User: This site on an Agenet domain-containing protein from malvids mixes aromatic rings, which favor burial, with acidic side chains, which resist losing water. How can a nanobody accommodate both?

Target: MAIFEKGDKVEVCSKEQGFLGSYYEATVINPIDGGEYQVQYKNLVTDDMSQQLIETVTAEELRPLPPLMKRPNEFWCTEEVDVFDNDGWWVGTVVGRQKKRYKVYFASCDQTLWFPIFKLRRHLNWCNGKWFSSNKRAAETQFEHLIIQKKANLSCQN

Starting nanobody: QVQLVESGGGLVQAGGSLRLSCTASGRTDSIKIMAWFRQAPGKERDRVSAIGWGQIPIWYHDSVKGRFTISRDNAKNTVYLQMNSLKPEDTAVYYCAAGRSGPSFSPESYNYWGQGTQVTVSS

Modelled complex:
């Protein structure tokens, strides 16, 4: 079943080593038999740097381009974010901040690094044709929401 | 073209720490990935860690996760490997490698190699 069509803007969530926990923007070039897709990357190029990279990927490695959202004025402690680095978006968790700089933990490499706010976006999950924010889902739980916000504020801001 | 020079190796007791440095010179503007490899006597060269042109490390071998940290200073064209909680099995010649592969961050795409620096961990 083809979920994507030629011209669709997507993100590649590769399962290859070196890309786990990342999203790379691409455009679908051709759907292929067996649930595969030929995609052309926006920011990755061929080894000779002559053109944008084209790869064949599985449907499980693709999601739509996330909705364009205004960057919030701040991110919360324990909030999942994506950080733009290495020409792609890398999933992390906010564990500290100082003004407009954020300390982000990356489970993919077990490292904590600092980034300015303009490198961050809110992390969204794509599941069953819908976008979710884990922070919104945690915030909708009456008691869990209150506990999580308290812990995040104490460890991140103070 | 591109020359890589490692430093920081030496003899250290188990549980100790060392910091390796790899400085790149020459035409470094096309380098997309840098990595550390190691080779123990009688064994094949094995990948330890890799970092792309950004700040987020892209890979660690399971045997070194939590103990080793790769980082880079783009202003100095230098990549570091901080090695903590060293074990005798970490004894090896450590090589710096750099690749121009842009399409896939594959850790196997390395065009340039340093001469290596010896790390010896005594028990």
């Amino acid at each position: 079943m083809a979920i994507f069509e030629k011209g669709d803007k997507v993100e590649v969530c590769s399962k290859e080593q070196g890309f786990l926990g990342s999203y790379y923007e691409a455009t679908v070039i051709n759907p292929i038999d067996g649930g595969e897709y030929q995609v052309q990357y926006k920011n990755l190029v061929t080894d000779d740097m002559s053109q944008q990279l084209i790869e064949t990927v599985t449907a499980e490695e693709l999601r739509p381009l996330p909705p364009l959202m205004k960057r919030p004025n701040e991110f919360w402690c324990t909030e999942e974010v994506d950080v733009f680095d290495n020409d792609g978006w890398w999933v992390g968790t906010v564990v500290g901040r100082q003004k407009k700089r954020y300390k982000v933990y990356f489970a993919s490499c077990d490292q904590t690094l600092w980034f300015p706010i303009f490198k961050l976006r809110r992390h969204l999950n794509w599941c069953n044709g819908k976008w979710f924010s884990s922070n919104k889902r945690a915030a909708e739980t009456q008691f869990e929401h209150l506990i999580i916000q308290k812990k995040a504020n104490l460890s991140c801001q103070n | 073209q591109v020359q890589l020079v490692e430093s920081g190796g030496g003899l250290v007791q188990a549980g100790g720490s060392l910091r390796l440095s790899c400085t790149a010179s020459g035409r470094t503007d096309s380098i997309k990935i840098m990595a550390w490899f190691r080779q123990a006597p009688g064994k094949e060269r094995d990948r330890v860690s890799a970092i792309g042109w950004g700040q987020i490390p892209i890979w660690y071998h399971d045997s070194v996760k939590g103990r080793f940290t790769i980082s880079r200073d783009n202003a100095k064209n230098t990549v570091y490997l901080q090695m903590n909680s060293l074990k005798p099995e970490d004894t090896a010649v450590y090589y710096c490698a750099a690749g121009r592969s842009g399409p896939s961050f594959s850790p196997e795409s390395y065009n340039y190699w340093g001469q290596g620096t010896q790390v010896t961990v005594s028990s």

Reply: Initially, the binder's CDR2 covers target W90, F106, L113 and F115 and hydrogen-bonds to target D85, N86 and D87, while CDR3 reaches target F19 and D47. Numbering is sequential along each chain, not by an antibody scheme. All structures and binding changes here are computed predictions, not measurements.

User: What does S101->F do in CDR3?

Reply: It ranks far worse than the start. Serine hydrogen-bonds to target D47, which phenylalanine's ring cannot do. That may be the cause, but the mutant has no reliable pose to inspect.

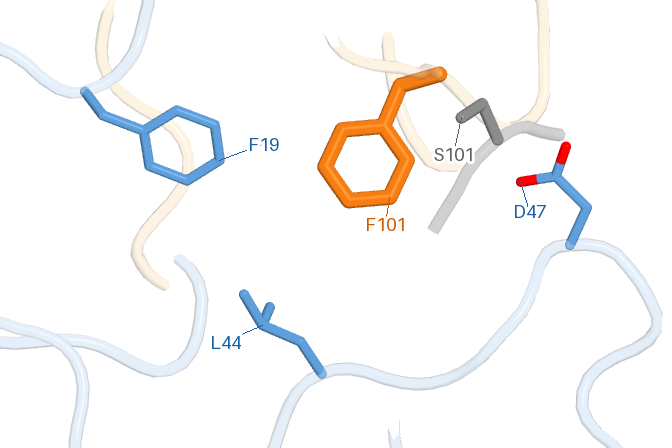
S101->F laid onto the earlier pose, with the old side chain gray, the new one orange, and target F19, L44 and D47 blue. Dashes in these pictures mark polar contacts in a single prediction; the text goes by what most predictions agree on, which may be fewer bonds.

User: And G52->H with G54->E in CDR2?

Reply: The pair is predicted to weaken binding greatly. Both glycines lie by target N86, with G54 making a backbone hydrogen bond. The new placement is uncertain, and either larger residue could crowd the loop.

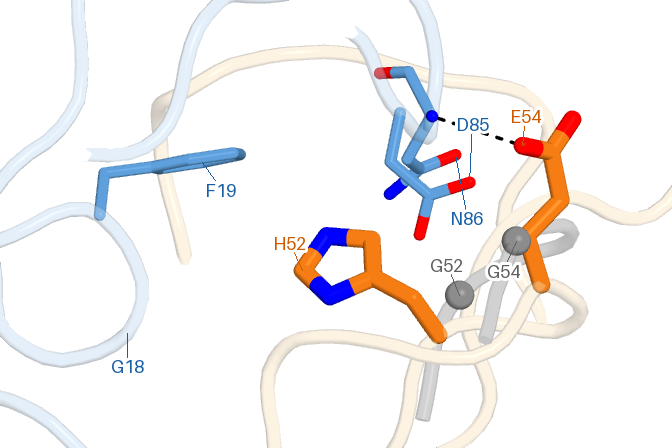
G52->H and G54->E near target G18, F19, D85 and N86.

User: What about G54->Q alone?

Reply: This also ranks far worse. The bond to target N86 gives way to an unsettled pose, suggesting that the loop needs glycine's small size or backbone freedom.

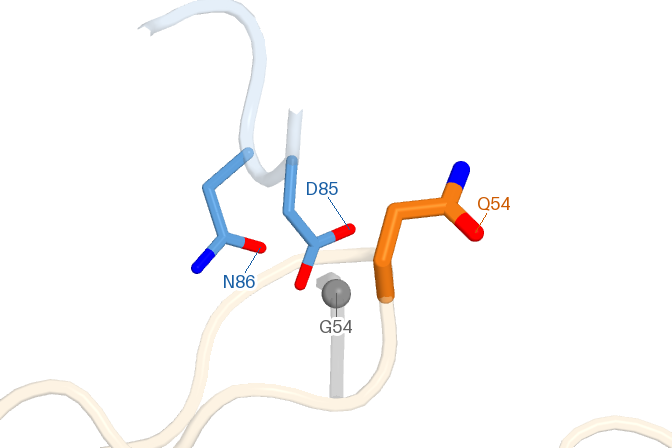
G54->Q beside target D85 and N86.

User: How does W59->S in CDR2 fare?

Reply: It is predicted to diminish binding. Tryptophan rests against target Q17 and hydrogen-bonds to it, whereas serine only grazes target G18. A new contact between binder Q55 and target F115 apparently cannot compensate.

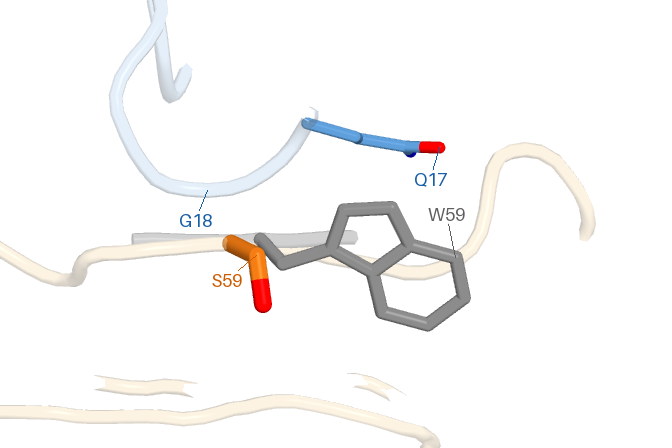
W59->S with target Q17 and G18.

User: Suppose P57->S and I58->E in CDR2 join G102->L and P103->L in CDR3?

Reply: That mutant ranks much worse. Originally P57 meets target C109 and Q111, I58 meets target W90, and the CDR3 pair makes only glancing contact. Putting charge beside an aromatic ring may hurt, but four mutations and no dependable pose leave the cause open.

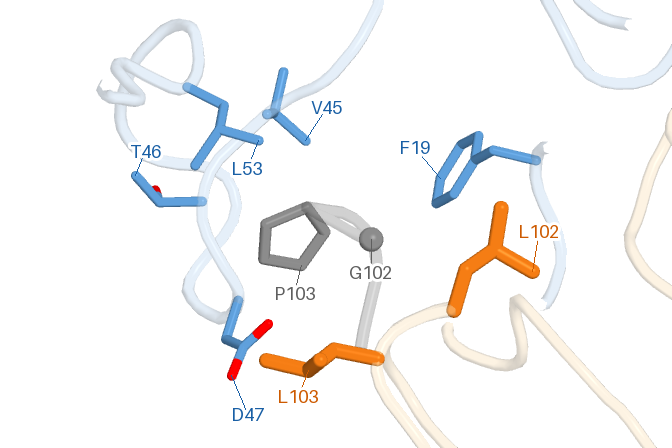
G102->L and P103->L laid onto the earlier pose, near target F19, V45, D47 and L53.

User: What happens with Q55->L in CDR2?

Reply: Predicted binding weakens sharply. Q55 makes a backbone hydrogen bond to target D85, and the mutant cannot be placed with confidence. Leucine has the same backbone groups, so that contact alone does not explain the loss.

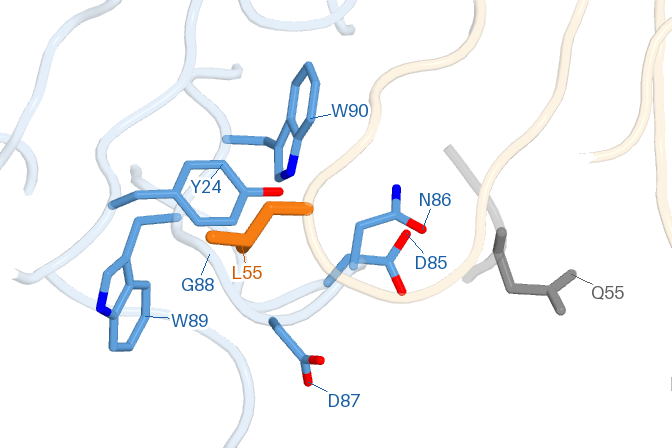
Q55->L laid onto the earlier pose, near target D85, N86, D87 and W90.

User: And next door, I56->Q?

Reply: It ranks far worse. Isoleucine nestles among target W90, F106, L113 and F115 while its backbone bonds to target D85 and N86. Glutamine yields no trustworthy pose, plausibly because its amide is costly to bury there.

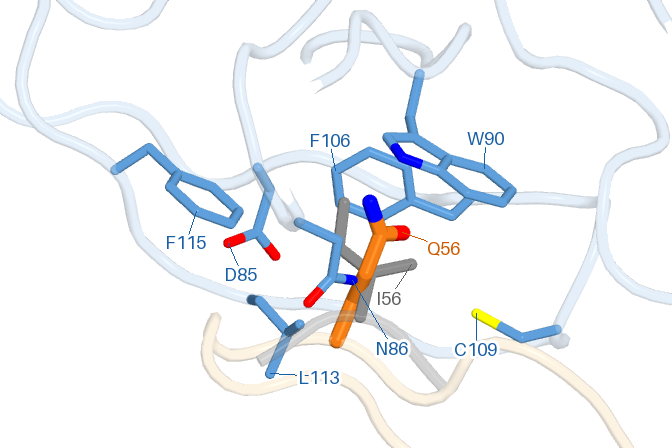
I56->Q amid target W90, F106, L113 and F115.

User: What of G54->N with G102->S?

Reply: Together they rank worse, so the start remains the running best. N54 hydrogen-bonds to target D85 in place of glycine's bond to N86, and S102 meets target L44. However, binder W53 loses its bond to target D87, and binder W59 its packing against target Q17, perhaps because CDR2 is distorted.

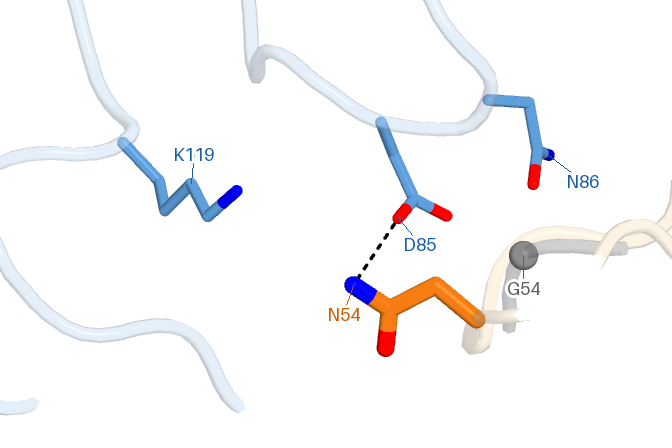
G54->N near target D85, N86 and K119.

User: How about W53->N in CDR2 with S104->K in CDR3?

Reply: This is predicted to strengthen binding, and both mutations carry forward. N53 gives up tryptophan's contacts with target N86 but still hydrogen-bonds to target D87. Where serine only brushes target F19, K104 lies against target E55. Charge attraction may help, though neither mutation is tested alone.

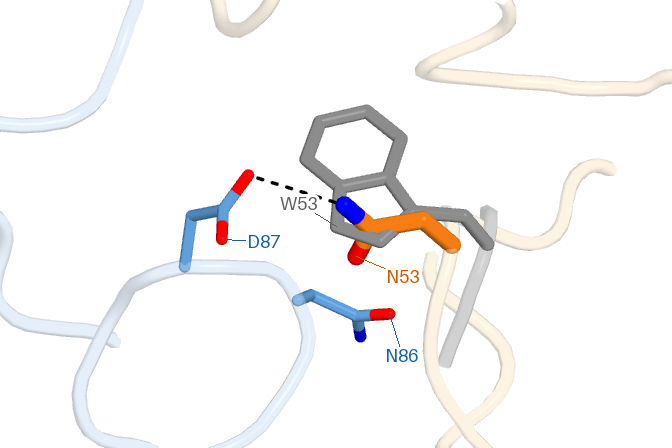
W53->N beside target N86 and D87.

User: On that design, what does Q55->G do?

Reply: It ranks far below the running best. Glutamine's backbone bond to target D85 and packing against target F115 disappear, as do the bonds from binder N53 and G54 to target D87 and N86. Binder P57 and I58 find new partners, but the added flexibility may unsettle the loop.

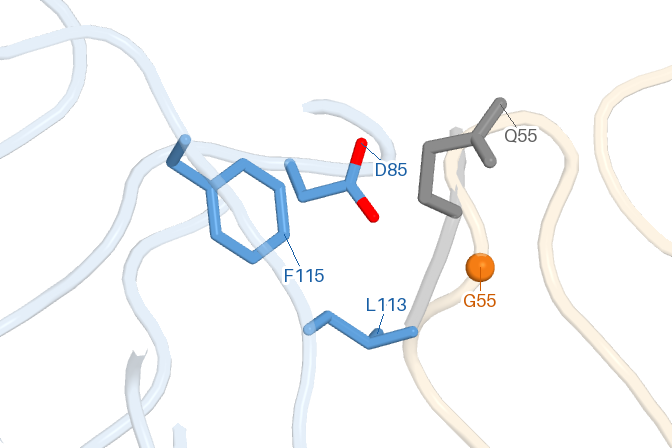
Q55->G with target D85, L113 and F115.

User: And F105->L in CDR3?

Reply: The ranking is essentially unchanged, so F105 stays. Phenylalanine skims target E16 and F19, while leucine settles against target Q17 and G18. Binder S101 and P103 lose packing against target D47 and L44, possibly cancelling the gain.

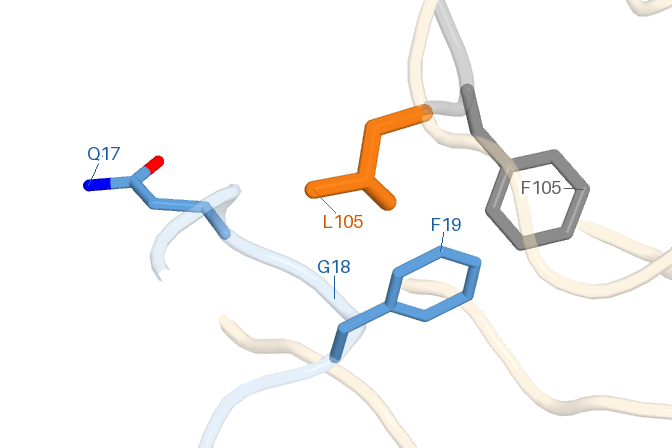
F105->L near target Q17, G18 and F19.

User: What comes of G52->F with P57->R?

Reply: They are predicted to diminish binding greatly. F52 gains contact with target F19, N86 and W90, and R57 moves from target C109 to W90 while making a backbone bond to target Q111. They may displace useful neighbors: binder I58 leaves W90, and binder N53 and framework Y60 lose bonds to target D87 and Q111.

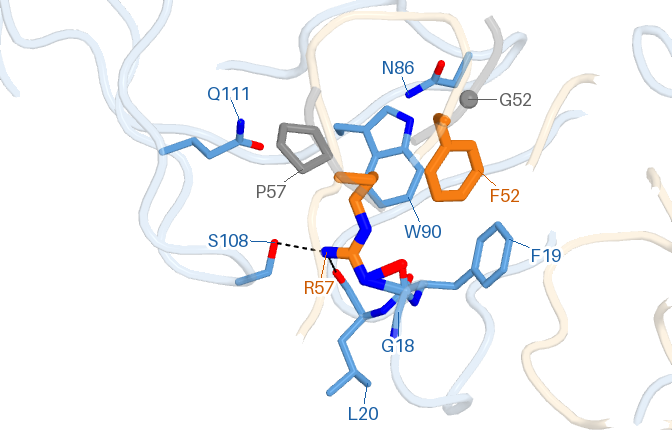
G52->F and P57->R among target F19, N86, W90 and Q111.

User: And P57->D by itself?

Reply: It ranks much worse, with no convincing pose. Proline sits against target C109 and Q111, and a carboxylate probably suits this partly nonpolar, already acidic neighborhood poorly.

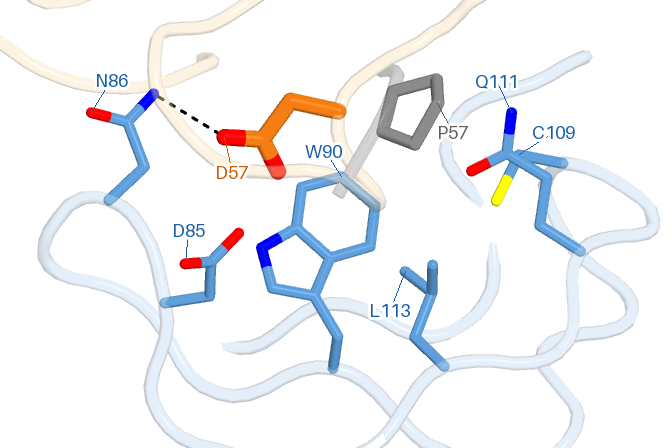
P57->D near target D85, W90, C109 and Q111.

User: What about S30->F in CDR1 with I56->Y?

Reply: Predicted binding falls steeply. S30 ordinarily touches target M49, and I56 fills the target's aromatic patch. Tyrosine may be too large there, but the pose is unresolved and S30->F could contribute.

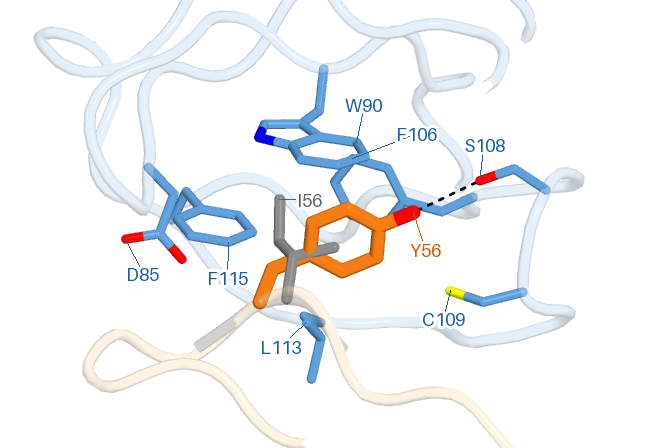
I56->Y amid target W90, F106, L113 and F115.

User: How does G54->I compare?

Reply: It ranks far worse. Glycine's backbone bond to target N86 is replaced by no clear arrangement. Acidic, polar and now nonpolar replacements all accompany losses, which suggests a constraint of shape.

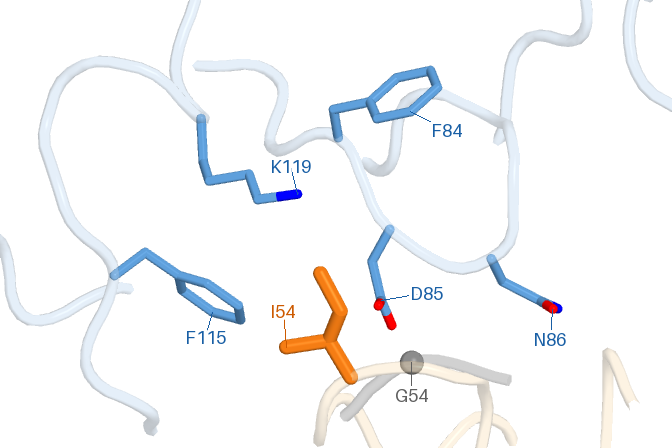
G54->I beside target D85, N86 and F115.

User: What if D29->S in CDR1, P57->F in CDR2, and R100->K and F105->V in CDR3 come together?

Reply: The combination is predicted to boost binding and becomes the running best. R100 contacts target M49 and the backbone of D47, whereas K100 forms a salt bridge with D47 and meets target L53. F57 trades target C109 and Q111 for W90, a natural partner for a ring. Unlike D29, which has no steady contact, S29 grazes target D47 and M49, while position 105 stays peripheral.

The pose shifts, adding contacts from binder R27, S30 and K32 but shedding CDR2 bonds to target N86 and D87. Better charge matching may contribute, though no single mutation can be credited.

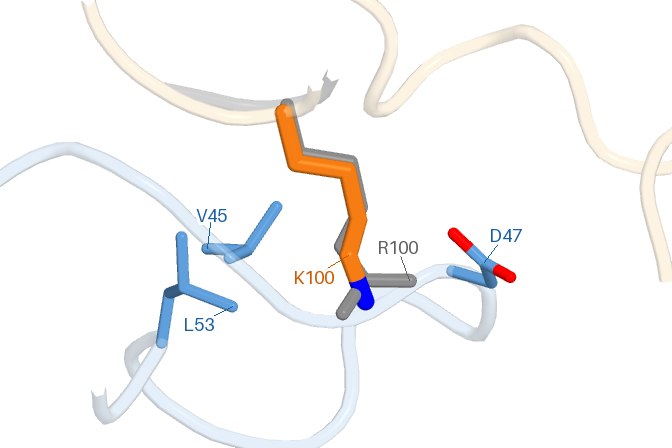
R100->K with the old binder laid onto the new pose, near target V45, D47 and L53.

User: What does Q55->G do in this background?

Reply: Here it ranks better and is kept. Glycine again gives up the bond to target D85 and packing against target F115, but the pose shifts so that binder N53 bonds to target N86 and binder G54 to target D85. The recently gained CDR1 contacts are lost. With P57 replaced and the binder repositioned, flexibility may now let CDR2 settle favorably.

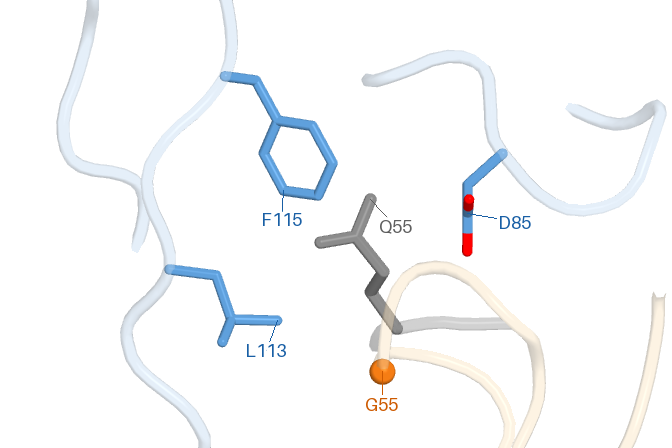
Q55->G beside target D85, L113 and F115.

User: Which design is best overall, and what does this target want?

Reply: The best carries D29->S, W53->N, Q55->G, P57->F, R100->K, S104->K and F105->V. It ranks far better than the start, with a confidently predicted interface.

Final sequence: QVQLVESGGGLVQAGGSLRLSCTASGRTSSIKIMAWFRQAPGKERDRVSAIGNGGIFIWYHDSVKGRFTISRDNAKNTVYLQMNSLKPEDTAVYYCAAGKSGPKVSPESYNYWGQGTQVTVSS

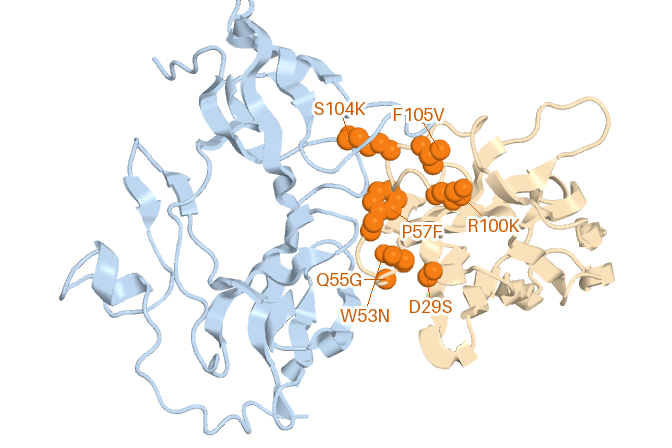
The final complex, with the target pale blue, the binder pale orange, and side chains differing from the start as orange spheres.

The predictions favor a hydrophobic CDR2 center: I56 against target W90, F106 and F115, aromatic F57 against target F19 and W90, and I58 against target C109 and Q111. Beside it, they favor bulky W59 on target Q17, with polar N53 and the G54 backbone bonding to target N86 and D85.

Around that center, they favor positive charges and hydroxyls facing the target's acids. Binder K104 forms salt bridges with target E16 and E55, binder K32 pairs with target D87, and binder S101, S106 and S109 gather at target D47.

They disfavor side chains at binder position 54, glutamine at 56, aspartate at 57, serine at 59 and phenylalanine at 101, and possibly bulk at 52. At binder position 55, leucine fares poorly in the starting design, and glycine is favored only once the surrounding design has changed.